The target was NAD(P)H-hydrate epimerase from Entamoeba histolytica.

Target sequence: MQYLTQEQAIKLDEELMGKYKYSLVQLMEIAGLAVAQVVTKEYPIEKGNKRVLILCGPGNNGGDGLVCGRYLSLFGYEVTVFYPKQSKNEHLQLLIKQLEIQDIPVVTELSSFEYDAIVDAVFGFSFKGPVRGIFKDIFSHINSLKVPIISVDIPSGWDVEQGYLQDGIQRCDVLISLSAPKLGVKNFKGIHYLGGRFIPLELKDKLHLILPYKENELIVKIN

Starting minibinder sequence: MSIVAWVMEGGDDEEDLERAKEEVRRMSRAELEKLAKRVRRILKQYPSDDSEELYAFIEELLR

Computed backbone of the complex, before any changes:
Amino acid sequence: MQYLTQEQAIKLDEELMGKYKYSLVQLMEIAGLAVAQVVTKEYPIEKGNKRVLILCGPGNNGGDGLVCGRYLSLFGYEVTVFYPKQSKNEHLQLLIKQLEIQDIPVVTELSSFEYDAIVDAVFGFSFKGPVRGIFKDIFSHINSLKVPIISVDIPSGWDVEQGYLQDGIQRCDVLISLSAPKLGVKNFKGIHYLGGRFIPLELKDKLHLILPYKENELIVKIN
Amino acid sequence: MSIVAWVMEGGDDEEDLERAKEEVRRMSRAELEKLAKRVRRILKQYPSDDSEELYAFIEELLR
Repeated sequence: MQYLTQEQAIKLDEELMGKYKYSLVQLMEIAGLAVAQVVTKEYPIEKGNKRVLILCGPGNNGGDGLVCGRYLSLFGYEVTVFYPKQSKNEHLQLLIKQLEIQDIPVVTELSSFEYDAIVDAVFGFSFKGPVRGIFKDIFSHINSLKVPIISVDIPSGWDVEQGYLQDGIQRCDVLISLSAPKLGVKNFKGIHYLGGRFIPLELKDKLHLILPYKENELIVKIN
Repeated sequence: MSIVAWVMEGGDDEEDLERAKEEVRRMSRAELEKLAKRVRRILKQYPSDDSEELYAFIEELLR
């Protein structure tokens, strides 16, 4: 696998939205669907995994979580979204409205953690520590639970290049890297997927990316 | 902190905005001009109040 530095990941996104004309809306929709597919693959409802909590951060990683929640609800899951620091971005506000219209709870406080799986969509490749405020306490608590954790892009609180340093998610059961995996997850030992199958073949070849998708699948297990 | 990555991520954290402003103040004029061009391109796709505020701050330093 080729693992990207933070600057390489930035340049990849710049190319996608520059030369290749992708919008944030398009990339986020594809990414959120990929996360939802990983959840259904690893934690299917027929094996007792019906209640899913999605932890959304203030940035675009949280937006991927909002999209994921909408798809999981369509797939039959009972979804609760925890989104305490809501973005004022117009698209993210639209995603909140979509969830609420479909009777998917979007809450700013949690009273319990009785869920069958937790989607960690708090921080992605732009995160620079330390973890602050309410998310520090939440990560400490869920690290002590047995409930499976699925992390979006990078386990929240990890450094994008150095991996786990402090105060983040310590036990990530399933990771889905978006676009391409980053250096900080090079030694990740859990179940690891790649998703966000939107990289043009020309760009993949130019940057020498290894994107081992099979046939028409939108996610692929890479370990 | 990578300011470009932060802007791409949506730039919706006031504590990170203040950290970004501190970093930008330390940049040379050449660095600021390059940063301003990259940030402006991103803001066309990733608008947010905090990222727009950072961009306005950068432009003020360049005047």

All structures and binding outcomes described here were predicted, and none came from measurement.

## Round 1: Position 9

Changing glutamate 9 to glutamine, in the binder's first helix, left predicted affinity about the same. The main-chain hydrogen bond with target Asn60 and the contact with Ser126 survived, while a bond to the Asn61 backbone gave way to contact with Phe125. Binder Asp13 also lost its salt bridge to target Arg132. These exchanges apparently balanced, and the starting design remained the current lead.

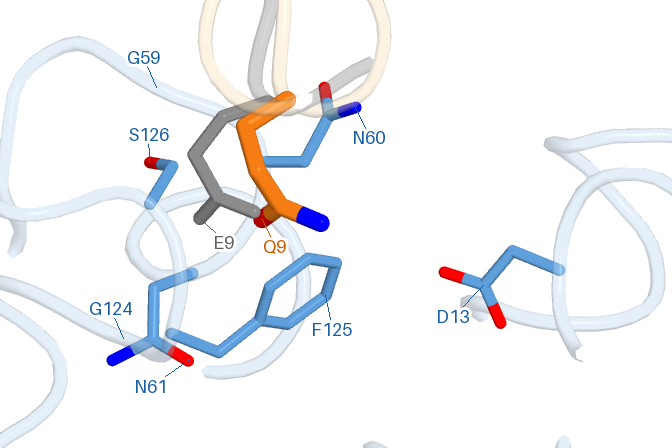
Glutamate 9 to glutamine, with the old side chain in gray, the new one in orange and target residues, including Asn60, Asn61 and Ser126, in blue. Dashes in these pictures mark polar contacts in a single prediction; the text goes by what most predictions agree on, which may be fewer bonds.

## Round 2: Position 8

Methionine 8 to glutamine, also in the first helix, came out behind in the prediction and was dropped. Methionine had rested against target Ile10, Asp13 and Glu14. Of these, glutamine retained only Ile10, adding a hydrogen bond to its backbone. The polar amide probably made a poor substitute for the broader packing of a flexible, nonpolar side chain.

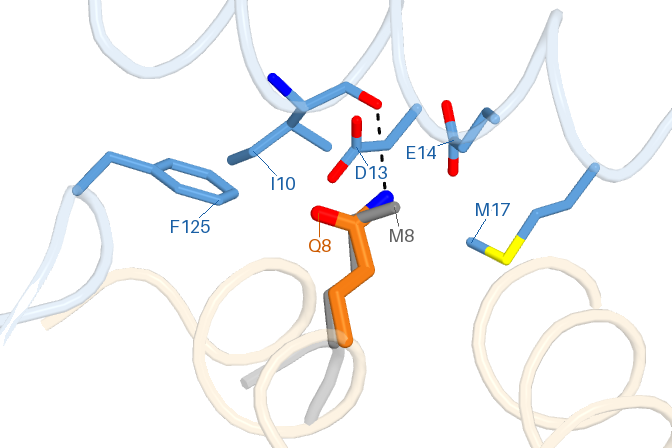
Methionine 8 to glutamine, beside target Ile10, Asp13 and Glu14.

## Round 3: Positions 19 and 46

Arginine 19 to glutamate, in the second helix, and tyrosine 46 to valine, in the loop after the third, together gave a large predicted gain. Arg19 had bonded to the backbone of target Lys128 but lay near the like charge of Arg132, whereas Glu19 made no steady contact. Val46 kept tyrosine's contact with target Met17 and gave up Leu24. Meanwhile, binder Met8 left target Ile10 and reached Met17 and Phe125.

Relief of charge repulsion and better seating of the first helix were both plausible causes, which this round could not separate. The variant became the current lead, carrying both changes forward.

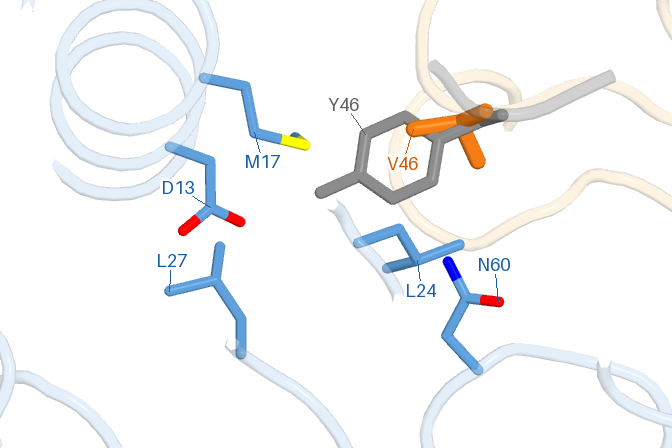
Tyrosine 46 to valine, with target Met17, Leu24 and Asn60.

## Round 4: Position 9

On the new lead, the predicted effect of glutamate 9 to glutamine was negative. Glu9 now formed hydrogen bonds to the backbone of target Phe125 and Ser126 and to the serine side chain, and glutamine lost them all. A carboxylate accepts hydrogen bonds through both oxygens, which probably suited this loop. The absence of those bonds in the starting design may explain why the same change had been neutral there. Glutamate stayed.

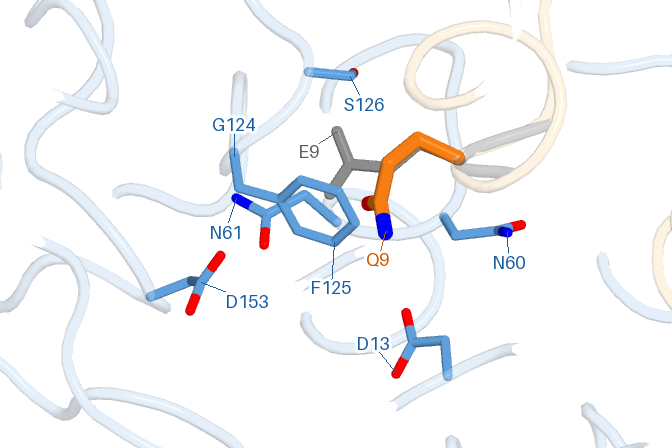
Glutamate 9 to glutamine, among target Gly124, Phe125, Ser126 and Asp153.

## Round 5: Position 5

Alanine 5 to histidine, in the first helix, was predicted to impair binding severely and was discarded. Alanine had nestled among target Gln6, Ile10, Phe125 and Ser126. With histidine, the binder could not be placed reliably, so no new contacts could be read. The likely difficulty was an imidazole ring in a space suited to a methyl group.

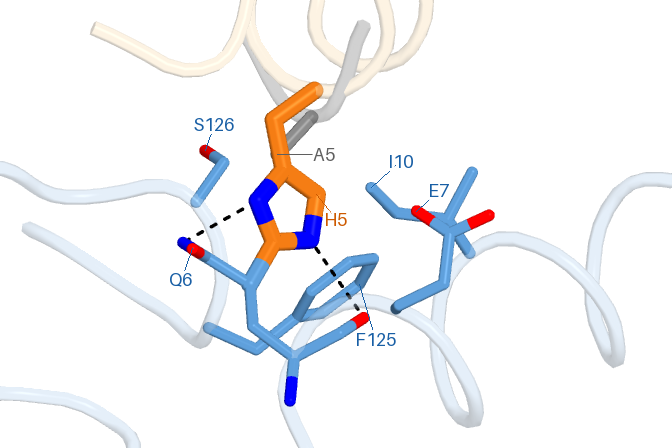
Alanine 5 to histidine, with target Gln6, Ile10, Phe125 and Ser126.

## Round 6: Position 38

Arginine 38 to glutamate, in the third helix, brought a large predicted loss. Arginine had formed salt bridges with target Glu7 and Glu14. The variant's position on the target was uncertain, but repulsion between the new carboxylate and those acidic residues was a reasonable inference. The current lead kept Arg38.

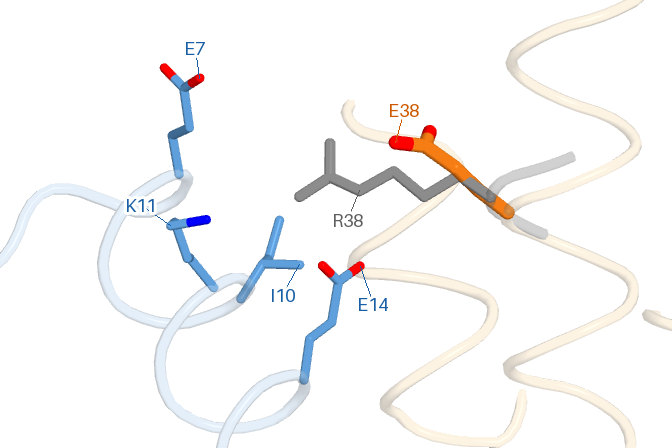
Arginine 38 to glutamate, with target Glu7, Lys11 and Glu14.

## Round 7: Position 4

After the change of valine 4 to phenylalanine, in the first helix, predicted affinity was much lower. Either side chain touched target Ile10, so the difference seemed to lie with the neighbors: binder Ala5 lost target Gln6 and Phe125, and binder Met8 also lost Phe125. The bulky ring may have displaced the helix. A new salt bridge from binder Arg41 to target Glu14 did not compensate, and valine was retained.

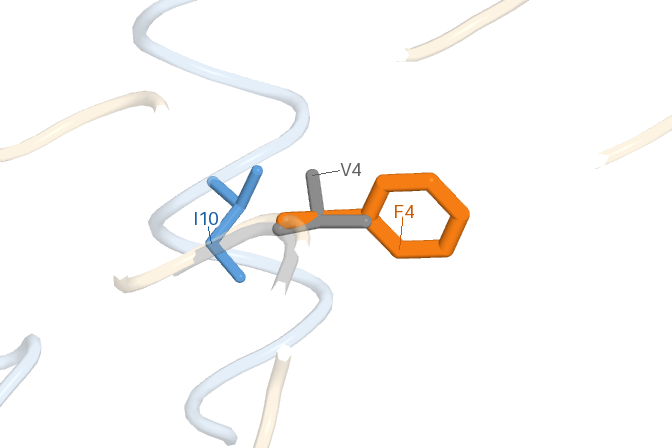
Valine 4 to phenylalanine, next to target Ile10.

## Round 8: Position 5

Alanine 5 to tryptophan came out far behind in the prediction and was set aside. Alanine's close fit between target Ile10 and the Phe125 loop gave way to a complex with no dependable arrangement. Taken with the histidine result, this suggested that the site had no room for a ring, whether small and polar or large and hydrophobic.

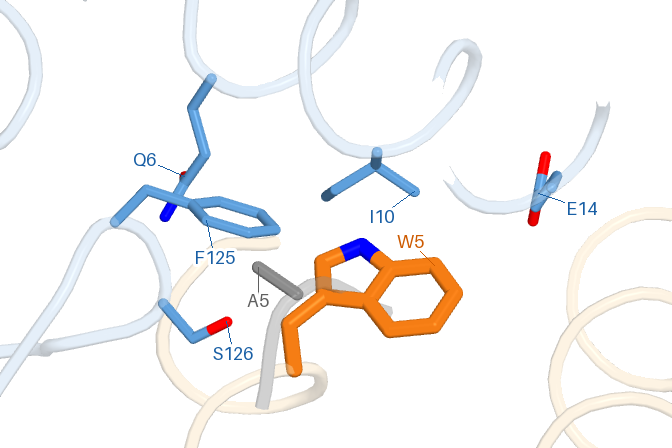
Alanine 5 to tryptophan, with target Gln6, Ile10, Phe125 and Ser126.

## Round 9: Position 8

Changing methionine 8 to arginine had a strongly negative predicted effect. Arginine still lay against target Asp13 and Glu14 and picked up Ile10, but it formed no salt bridge and lost Met17 and Phe125. Binder Glu9 also lost its bond to the target's Phe125 backbone. Despite the acidic neighbors, this position appeared to call for nonpolar packing, and methionine remained.

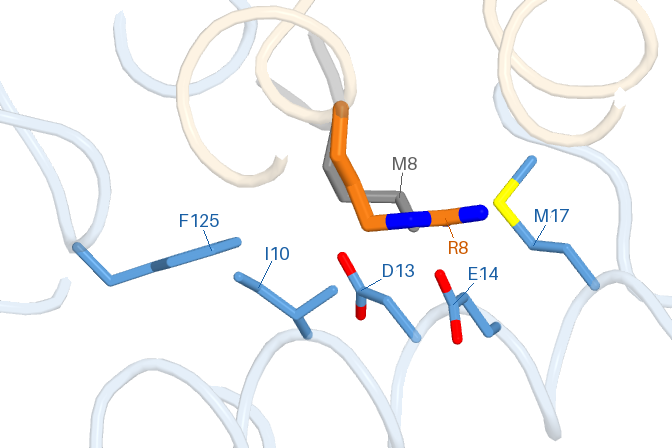
Methionine 8 to arginine, among target Asp13, Glu14, Met17 and Phe125.

## Round 10: Position 9

A large predicted loss followed the change of glutamate 9 to tyrosine. Tyrosine touched target Phe125 and Ser126 and gained a hydrogen bond to target Asp13, but glutamate's bonds to the loop disappeared. Binder Val4 and Ala5 lost contacts too, suggesting that the ring both removed a polar anchor and shifted the helix. The current lead was unchanged.

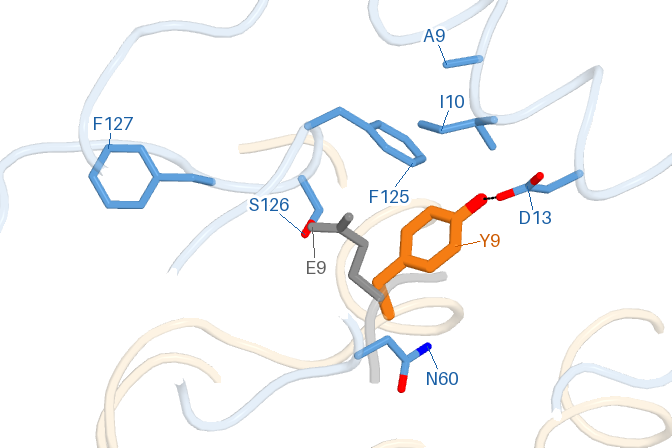
Glutamate 9 to tyrosine, with target Asp13, Asn60, Phe125 and Ser126.

## Round 11: Position 46

Valine 46 to tyrosine, which restored the starting residue, made predicted affinity much lower. Tyrosine reached target Leu24 and hydrogen-bonded to Asn60 and Asn89, yet it left Met17, while binder Met8 lost target Glu14, Met17 and Phe125. Its extra contacts probably came at the expense of the first helix. Because binder Glu19 was present in both designs, this comparison showed that Val46 mattered in its own right, and it was kept.

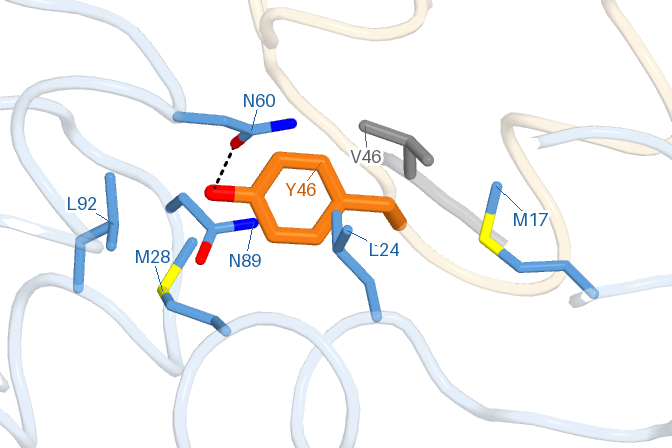
Valine 46 to tyrosine, near target Met17, Leu24, Asn60 and Asn89.

## Round 12: Position 9

Glutamate 9 to leucine was predicted to impair binding greatly and was not adopted. Leucine preserved the main-chain bond with target Asn60 and removed a negative charge near Asp153, but its hydrocarbon side chain could not hydrogen-bond to Phe125 or Ser126. Those bonds seemed to be worth more than any relief from repulsion.

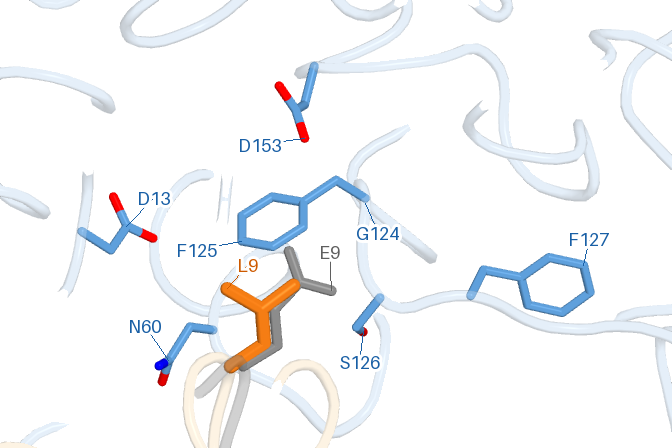
Glutamate 9 to leucine, with target Asn60, Phe125, Ser126 and Asp153.

## Round 13: Position 12

Aspartate 12 to glutamate, in the loop after the first helix, came out slightly ahead in the prediction. Glutamate kept the hydrogen bond to target Ser87, added packing against that residue and bonded to the backbone of Lys88. The additional methylene group probably let the same charge reach farther along the target loop. This variant became the current lead.

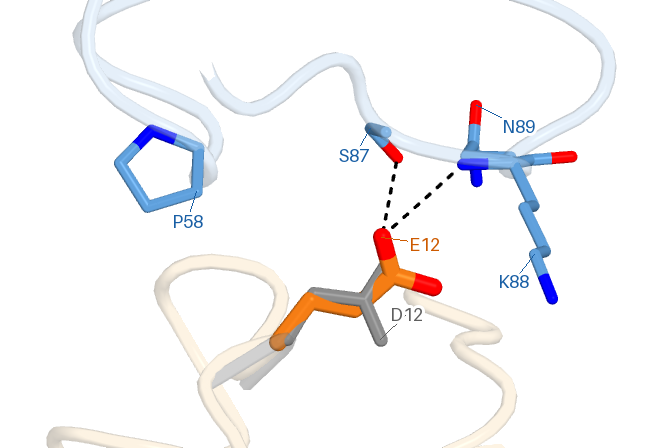
Aspartate 12 to glutamate, beside target Pro58, Ser87 and Lys88.

## Round 14: Position 9

With binder Glu12 in place, changing glutamate 9 to leucine gave a predicted loss. Leucine again touched target Phe125 and Ser126 without hydrogen-bonding to them, and binder Ala5 and Met8 both lost contact with Phe125. The penalty was smaller than before, but it likewise suggested that glutamate helped hold the helix against this loop. Glu9 was retained.

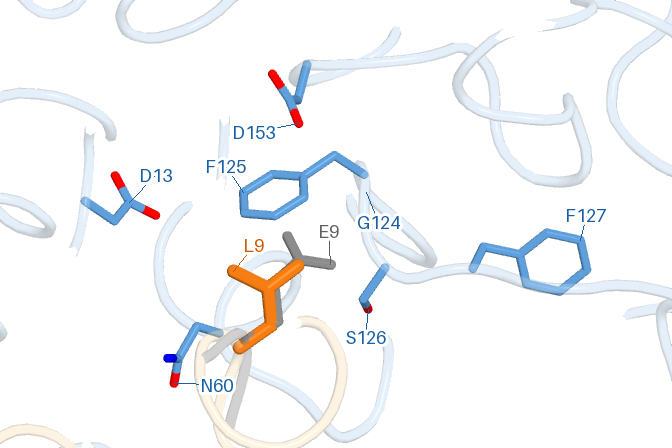
Glutamate 9 to leucine, alongside target Gly124, Phe125 and Ser126.

## Round 15: Position 13

For aspartate 13 to tryptophan, in the binder's first loop, the predicted effect was negative. Aspartate's salt bridges with target Lys85 and Arg132 were replaced by packing against Pro58, Phe123, Ser126 and Phe127. Binder Glu9 also lost its bond to the target's Phe125 backbone. The added nonpolar surface apparently could not repay the lost polar interactions, and the change was dropped.

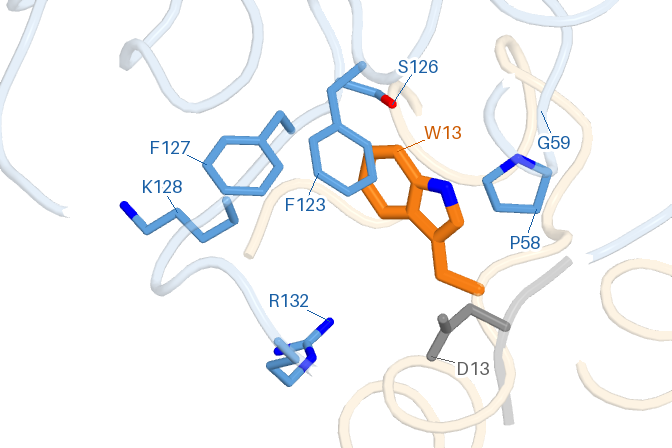
Aspartate 13 to tryptophan, with target Pro58, Phe123, Phe127 and Arg132.

## Round 16: Position 4

Valine 4 to leucine came out about level in the prediction. Like valine, leucine leaned on target Ile10. Elsewhere, target Arg132 traded a salt bridge with binder Asp13 for one with binder Glu19. The site seemed to tolerate a modestly larger aliphatic group, though it had not accommodated phenylalanine. The current lead kept valine.

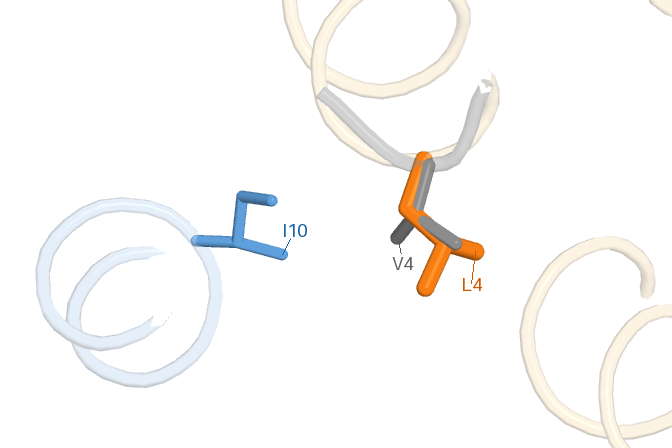
Valine 4 to leucine, next to target Ile10.

## Round 17: Position 49

Aspartate 49 to proline, in the fourth helix, was predicted to improve binding. Aspartate had only grazed target Lys88, whereas proline settled against it, and neighboring binder Asp50 gained a salt bridge with the same lysine. Proline restricts the backbone and often suits the start of a helix, so it may have both supplied packing and oriented Asp50. The change was carried into the current lead.

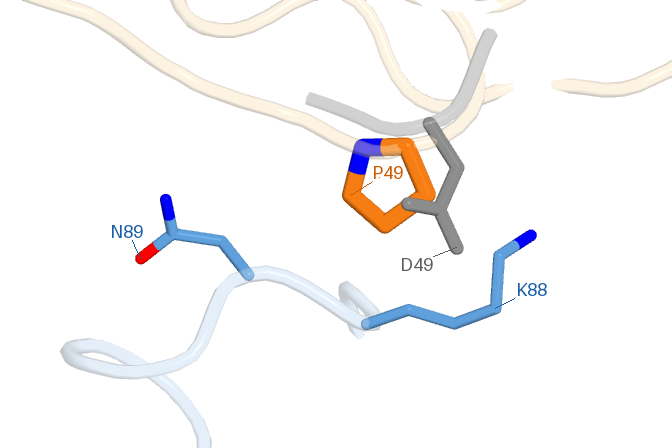
Aspartate 49 to proline, with target Lys88 and Asn89.

## Round 18: Positions 12 and 46

Glutamate 12 to aspartate and valine 46 to phenylalanine, both in binder loops, together produced a large predicted loss. Glu12 had engaged target Pro58, Ser87 and Lys88, including a salt bridge to the lysine, while Asp12 bonded to Ser126 instead. Phe46 left target Met17 for Leu24, Val25, Asn89 and His91, and binder Met8 lost target Phe125. The earlier tyrosine result cast suspicion on the aromatic ring, but the two effects were not separated. Neither change was kept.

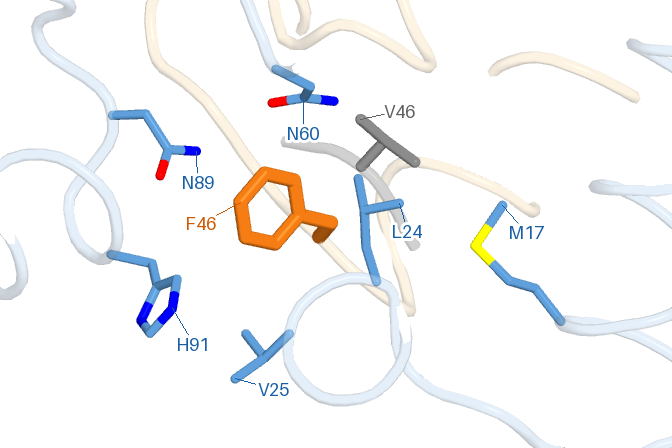
Valine 46 to phenylalanine, among target Met17, Leu24, Val25, Asn89 and His91.

## What the predictions favored

The best design overall was the lead from round 17, which came out far ahead of the start in the prediction. It carried aspartate 12 to glutamate, arginine 19 to glutamate, tyrosine 46 to valine and aspartate 49 to proline, and its interface was modelled with confidence.

Final minibinder sequence: MSIVAWVMEGGEDEEDLEEAKEEVRRMSRAELEKLAKRVRRILKQVPSPDSEELYAFIEELLR

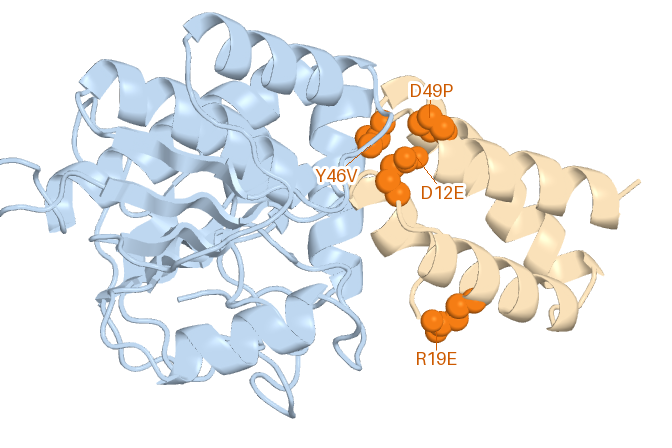
The whole final complex, with the target in pale blue, the binder in pale orange and side chains that differ from the start as orange spheres.

The predictions favored a binder whose first helix fitted closely between the target helix bearing Ile10 and the loop bearing Phe125 and Ser126. That meant valine or leucine at binder position 4, a small alanine at 5, a flexible, nonpolar methionine at 8 and a glutamate at 9 to accept hydrogen bonds from the loop.

Around this core, they favored complementary charges: binder Arg38 opposite target Glu7 and Glu14, binder Asp13 opposite target Lys85 and Arg132, and binder Glu12 and Asp50 near target Lys88. Binder Glu15 and Asp16 also paired with target Arg132, although neither was varied. Compact nonpolar residues suited binder positions 46 and 49, with valine against target Met17 and proline against target Lys88.

The choices to avoid, according to the predictions, were aromatic rings at binder positions 4, 5, 9, 13 and 46, polar or charged replacements at 8, loss of the carboxylate at 9 and charge reversal at 38. New contacts generally brought no predicted benefit when they cost the first helix its fit against target Phe125.